The target was an SCP2 domain-containing protein from Candidatus Saccharibacteria, possibly a single domain of it.

Target sequence: MDQSEIKDFLLNFDAAEVRKDEENKLEIFEVNFDKLEKIWQEKMAGDLGDFERETGEKILSKITEGEEPKAIFAIIHDGSKPLKVEMKTGTQLARILREKESVVPSKLMSEREWNLIIGQGQVSAEELRDLLRLSYRLVCE

Starting nanobody (VHH), numbered sequentially along the chain: QVQLVESGGGLVQAGGSLRLSCAASGSKLSRYDMGWYRQAPGKQRELVAAIVGEGFTGYADSVKGRFTLSRDNAKNTVYLQMNSLKPEDTAVYYCNVMEKPPYWGQGTQVTVSS

Predicted complex (target, then binder):
């Protein structure tokens, strides 16, 4: 996956936004909780399956308990070659996923919970998408 | 909620193999990231293998190269193939979801004799 494809994938998550940090050459992907709340309030008013309703309950409860308007769920190192993407993997997974040489501790975020993935290595495009989905869920649920 | 049942443990000689199973009901395992954990007497439970999404697997250093995690979505089951077993692998083995595991089952005992 190139940088453009990863950006498109990330921006398809509900309430996802991107901002640039020009000084550090980063693209920072955040979830906007005000937007996410509206999206899920509308979904919860409709007809949902049990799994989706449980998901919505977790998301809305977390938003109600939290005070932050946004949270970071992915960071792209803009123009990096090979491409470098950081995401949250959680405390239990962060260390075990580093068995692959292209998965290293994050330097921008807490290495207890975050990894940096080096592109064109041992992580396939589909695997990268799976890790990015995990990061979004960990941040939102 | 998802209900998980571990099986396939037993007594085996060092160098032997076992395959553990984690069968799910109440929800599809494909919706979850899954982990195999183990707990030896007097020690904390530790994650030994994980699968994220459809196929991203990772392993603890102590089991890397010997254990293989796989998923069969049609059977709603996750497996842990354990080869070249050592006495140090003796533990109760558990499967669980990775995201905020709700509760632990009974597990399945693996005992490796020297």

Every structure and binding outcome described here was predicted by computation rather than measured.

## Trial 1: Y59F

For binding to the target, Y59F was predicted to be neutral. In the binder's CDR2, Tyr59 had rested against target Glu99 and formed a backbone hydrogen bond with it, whereas Phe59 only grazed target Ile96 and Glu99. Binder Val52 also lost contact with target Leu93, and binder Glu99 lost its salt bridge to target Arg137. These losses had little apparent cost, and the starting sequence remained the working design.

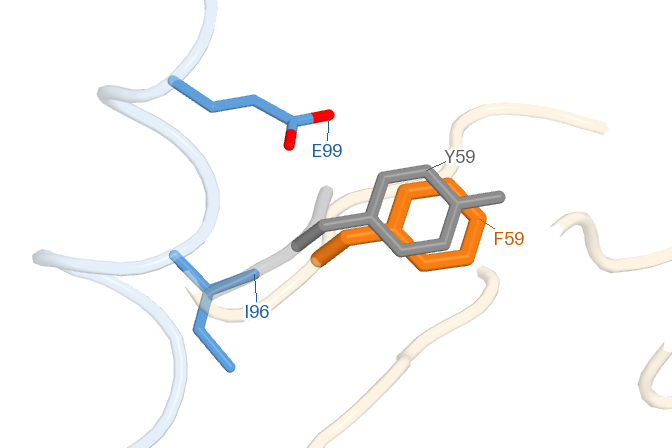
Y59F near target Ile96 and Glu99, with the old side chain in gray, the new one in orange and target residues in blue. Each close-up shows one of several predicted models, with close polar atoms joined by dashes; some don't hold up in repeat predictions, and the text doesn't count them.

## Trial 2: G58D+E99S

The main finding for G58D+E99S was that it weakened the predicted interaction, and it was not kept. Binder Gly58, in CDR2, had lain at the edge of target Ile96 and Glu99, while binder Glu99, in CDR3, had paired with target Arg137. The variant could not be placed reliably on the target. An aspartate near the target's glutamate may have been repelled, and serine lacked the charge to pair with arginine, but the two effects could not be separated.

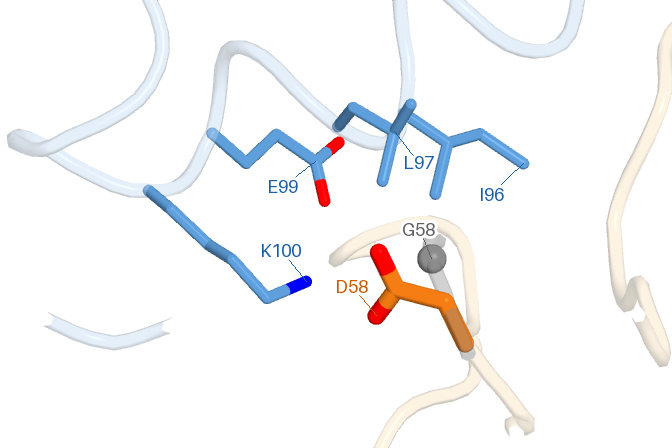
G58D with target Ile96, Leu97, Glu99 and Lys100.

## Trial 3: V52W+K100V

On this prediction, V52W+K100V would have made binding weaker, so the working design stood. Val52, in the binder's CDR2, had nestled among target Leu93, Asp130, Leu131 and Leu134, while Lys100, in its CDR3, had only brushed target Glu141. No dependable binding arrangement emerged. Tryptophan may have been too large for the space valine occupied, although neither replacement was tested alone.

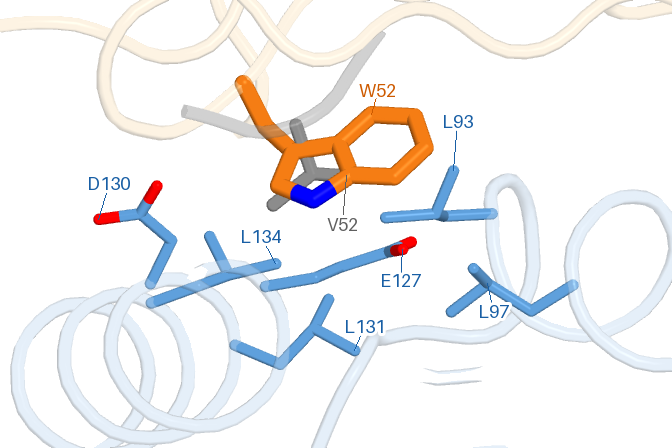
V52W with target Leu93, Asp130, Leu131 and Leu134.

## Trial 4: G58R

The G58R form of the binder was predicted to grip the target less tightly and was set aside. Binder Gly58 had made only slight contact with target Ile96 and Glu99, and with arginine the binder's placement became uncertain. Variants carrying either charge here had now scored below glycine, suggesting a lack of room for a side chain or a need for glycine's backbone flexibility.

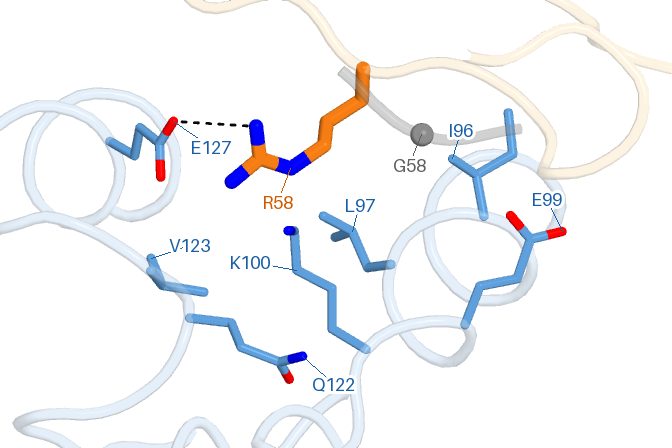
G58R with target Ile96, Leu97, Glu99, Lys100 and Glu127.

## Trial 5: R31M+F56K

The R31M+F56K variant's modelled grip was looser than before, and it was dropped. Arg31, in the binder's CDR1, had leaned on target Phe51, and Phe56, in its CDR2, had covered target Leu97, Lys100, Val123, Glu127 and Leu131. The variant had no well-defined position on the target. Exchanging an aromatic ring for a charged chain on this partly hydrophobic patch was a plausible cause, though R31M may have contributed.

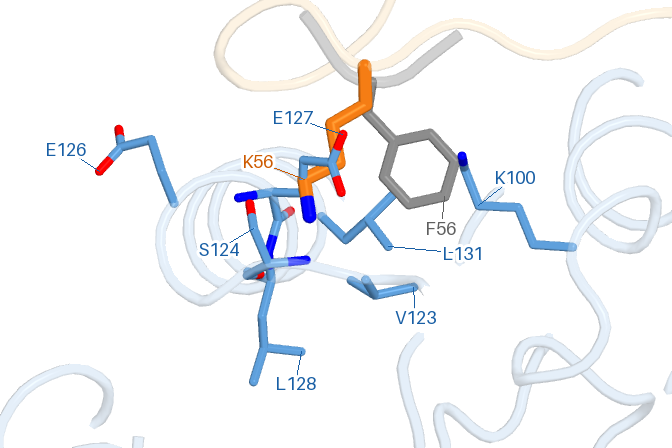
F56K, with the variant laid onto the earlier design's pose, near target Lys100, Val123, Glu127 and Leu131.

## Trial 6: D33G

Put simply, D33G was predicted to leave the binder sticking about as tightly as before. Asp33, in the binder's CDR1, had formed a salt bridge with target Arg137, whereas glycine made no consistent contact. Binder Val52 also lost its contact with target Leu93, and binder Glu54 its backbone hydrogen bond to target Asp130. The salt bridge therefore seemed dispensable here, but with no gain, Asp33 was retained.

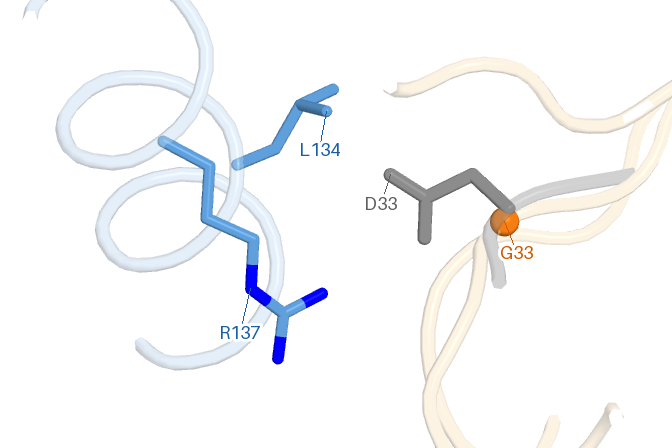
D33G with target Leu134 and Arg137.

## Trial 7: M98L

For predicted binding, M98L was strongly beneficial, and the variant became the working design. Met98, in the binder's CDR3, had packed against target Leu93, while Leu98 only skimmed target Leu93 and Leu138.

The gains lay elsewhere. Binder Tyr32 formed a hydrogen bond to target Glu54, binder Asp33 settled against target Leu134, and framework Leu47 made a backbone hydrogen bond to target Gln92. Framework Tyr37 lost its hold on Gln92, and binder Val52 moved off target Leu93. The shorter, branched leucine may have let the binder seat differently, since its own contacts did not explain the gain.

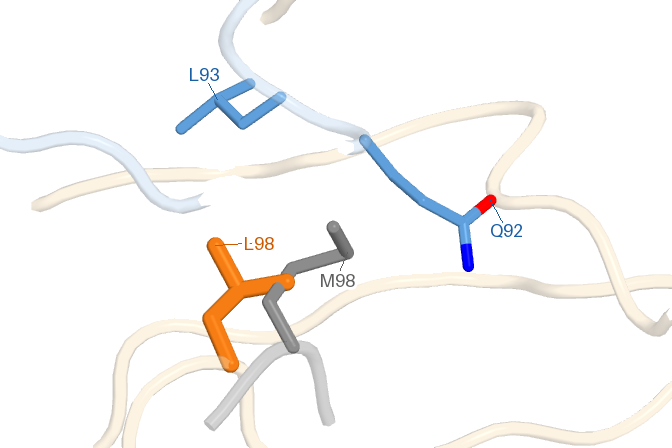
M98L with target Gln92 and Leu93.

## Trial 8: D33R+Y59F

The notable feature of D33R+Y59F was that it greatly weakened the computed interaction, and it was discarded. Binder Asp33 had touched target Leu134 and paired with Arg137, while binder Tyr59 had only glancing contact with target Ile96 and Glu99. No reliable complex was obtained. Because Y59F and D33G had each been neutral in the starting design, a bulky positive side chain facing Arg137 was the likeliest cause, though D33R was not isolated.

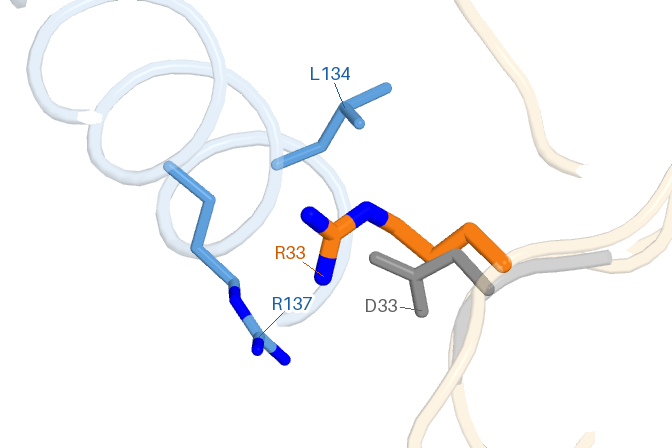
D33R with target Leu134 and Arg137.

## Trial 9: S27D

According to the prediction, S27D would have made binding weaker, so serine stayed. Ser27, in the binder's CDR1, had hardly reached target Phe51. Asp27 packed against that ring, but the hydrogen bond from binder Tyr32 to target Glu54 disappeared. A carboxylate was probably a poor partner for a hydrophobic ring flanked by the target's acidic Asp50, Glu52 and Glu54.

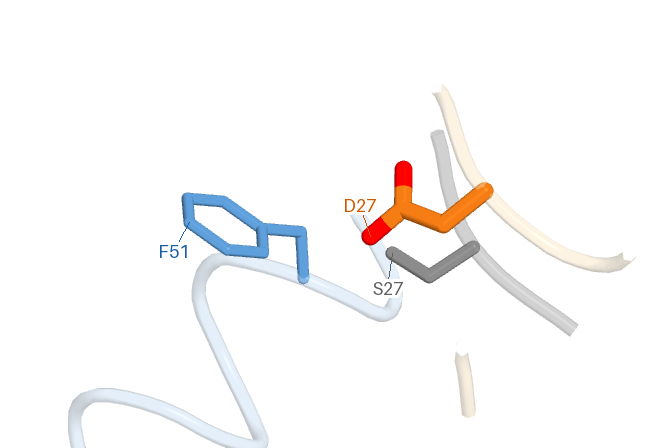
S27D with target Phe51.

## Trial 10: L29I+R31Y

The L29I+R31Y form was expected to grip the target more tightly and became the working design. Both replacements lay in CDR1, where neither Leu29 nor Ile29 contacted the target consistently. Binder Arg31 had packed against target Phe51 and formed a salt bridge with Glu52. Tyr31 kept the packing, gave up the salt bridge and made a backbone hydrogen bond to target Arg137. Binder Phe56 lost contact with target Lys100. An aromatic partner may have suited Phe51 better, but an indirect effect of Ile29 could not be excluded.

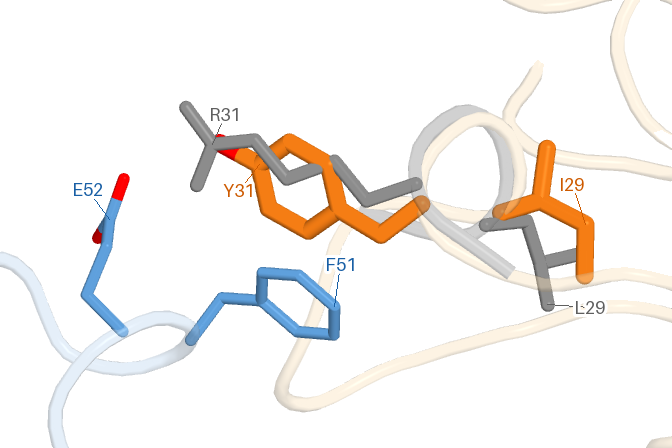
L29I+R31Y with target Phe51 and Glu52.

## Trial 11: G53I

The G53I variant's predicted grip was much tighter than before, and it was carried forward as the working design. Gly53, in the binder's CDR2, had been only marginally in contact with target Asp130. The binder shifted, and Ile53 packed against target Phe51 and Arg137, while binder Glu54 came to lie along target Arg133, Leu134 and Arg137.

Binder Tyr32 lost its contacts with target Phe51 and Glu54, and binder Asp33 left target Leu134. Isoleucine probably outweighed these losses by filling space beside the aromatic ring and arginine's aliphatic stem.

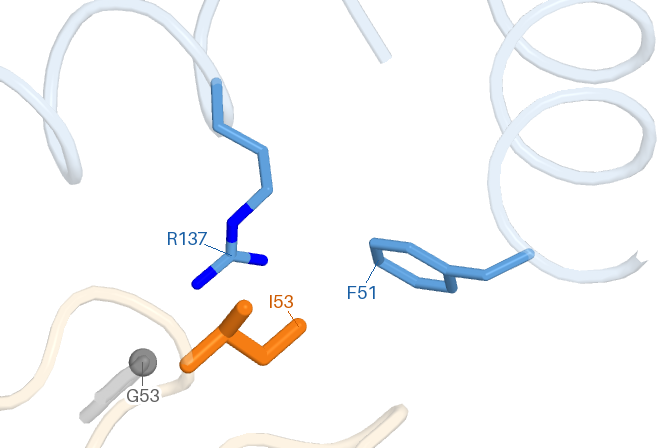
G53I, with the old binder laid onto the new pose, near target Phe51 and Arg137.

## Trial 12: Y31V+E54W

In short, Y31V+E54W was predicted to make the binder stick far less tightly, and it was not adopted. Binder Val31 touched target Phe51 and Glu54 and made a backbone hydrogen bond to Lys58, but lacked Tyr31's hydrogen bond to the Phe51 backbone. Binder Trp54 packed only against Phe51, giving up glutamate's salt bridge to Arg137 and its packing along target Asp130, Arg133, Leu134 and Arg137.

Binder Glu99 also lost its contacts with target Gly90 and Thr91. New contacts elsewhere, including a salt bridge from binder Lys28 to target Asp50, evidently did not compensate. Either replacement could have driven the decline.

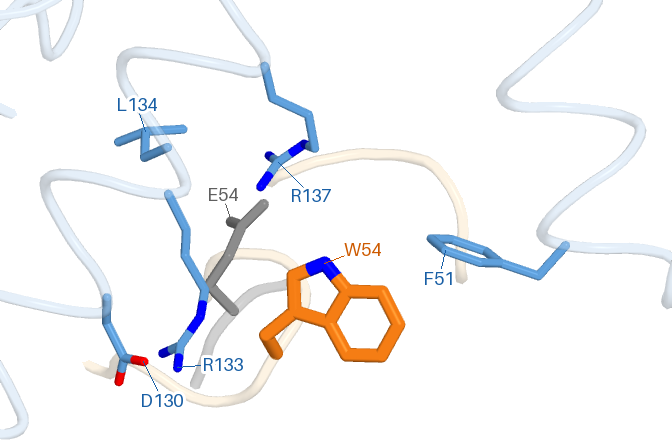
E54W with target Phe51, Asp130, Arg133, Leu134 and Arg137.

## Trial 13: E54D+L98W

For modelled binding, E54D+L98W was detrimental, and the working design was unchanged. Binder Asp54 preserved the salt bridge to target Arg137 and most of glutamate's packing, but no longer reached Asp130. Binder Trp98 pressed against target Gln92 and Leu93, which leucine had only grazed. Binder Tyr37 regained its hydrogen bond to Gln92, but binder Leu47 lost its packing there, and binder Glu99 lost contact with target Gly90 and the Thr91 backbone. The bulky indole may have displaced CDR3, although the shorter acid could also have contributed.

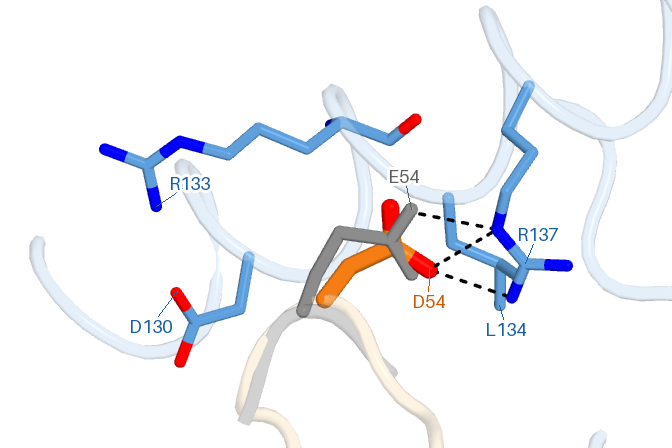
E54D with target Asp130, Arg133, Leu134 and Arg137.

## Trial 14: F56R

The key point about F56R was that it sharply weakened the predicted interaction, so phenylalanine was retained. Binder Phe56 had lain against target Leu93, Leu97, Glu127 and Leu131, and with arginine no trustworthy arrangement was found. As with the earlier lysine variant, a positive charge apparently could not stand in for a ring among these leucines, despite the nearby glutamate.

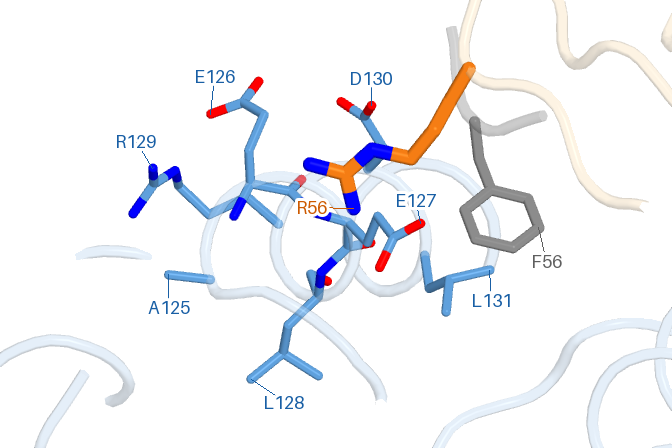
F56R, with the variant laid onto the earlier design's pose, near target Glu127, Leu128, Asp130 and Leu131.

## Trial 15: I53Y

As modelled, I53Y would have made binding weaker, and it was not kept. Binder Ile53 had contacted both target Phe51 and Arg137, whereas Tyr53 touched only Phe51, and binder Glu54 also stopped packing against Arg137. With isoleucine outperforming both glycine and tyrosine, this site appeared to suit a medium-sized aliphatic side chain.

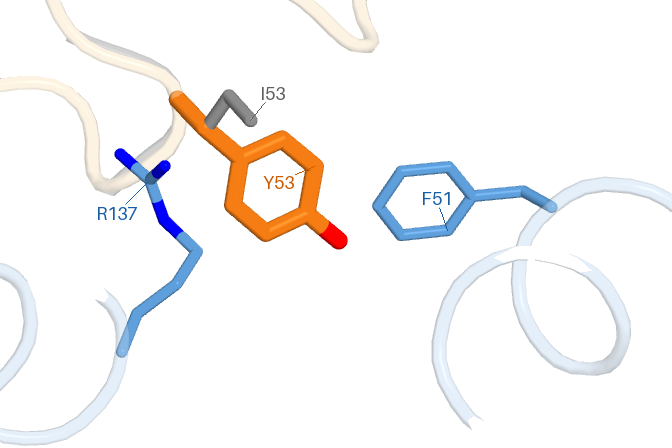
I53Y with target Phe51 and Arg137.

## Trial 16: G58S+L98M

The G58S+L98M form was predicted to grip the target much less tightly and was set aside. Binder Ser58 brushed target Leu93, Ile96 and Leu97, where glycine had brushed only Ile96. Binder Met98 kept leucine's faint contact with target Gln92 but not Leu93, and binder Phe56 gained contact with target Asp130. These small changes did not explain so large a decline. Undoing the favorable M98L replacement probably contributed, as might adding a side chain at position 58.

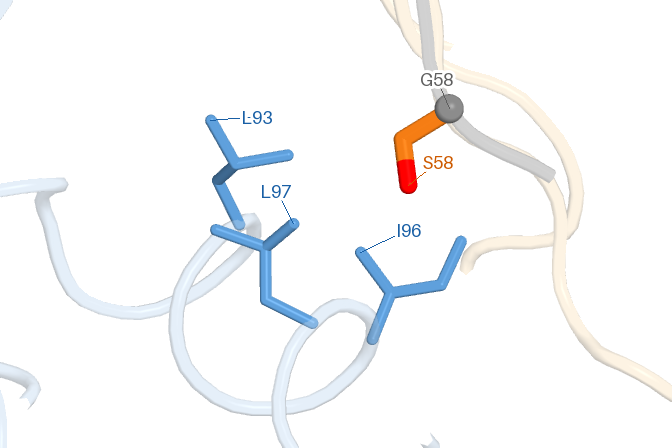
G58S with target Leu93, Ile96 and Leu97.

## Final design and target preferences

The best design carried L29I+R31Y+G53I+M98L. Its interface was modelled with confidence, and it was predicted to bind far better than the starting nanobody.

Final sequence: QVQLVESGGGLVQAGGSLRLSCAASGSKISYYDMGWYRQAPGKQRELVAAIVIEGFTGYADSVKGRFTLSRDNAKNTVYLQMNSLKPEDTAVYYCNVLEKPPYWGQGTQVTVSS

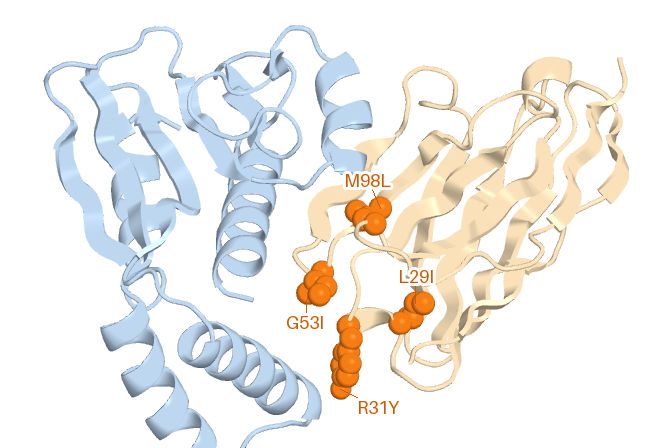
The whole final complex, with the target in pale blue, the binder in pale orange and the side chains that differ from the start as orange spheres.

The predictions favored hydrophobic coverage of the target's helices, supported by acidic side chains. On the binder, Ile53 fitted against target Phe51 and Arg137, Tyr31 also met Phe51, Val52 touched target Leu134, and aromatic Phe56 covered target Leu93, Leu97 and Leu131. Binder Glu54 and Asp33 paired with Arg137, although Asp33 had been dispensable in the starting design. Framework Leu47 rested on target Gln92 and Ile96, and binder Glu99 hydrogen-bonded to target Thr91 and the Gln92 backbone. Leucine was favored at binder position 98 despite little direct contact, as was glycine at 58.

The predictions disfavored arginine at binder positions 56 and 58, aspartate at 27 and tyrosine at 53. Less certainly, since they appeared only in paired replacements, they also disfavored arginine at 33, lysine at 56 and tryptophan at 52, 54 or 98. Overall, they favored moderately sized side chains that fitted the surface over added bulk or charge on its hydrophobic patches.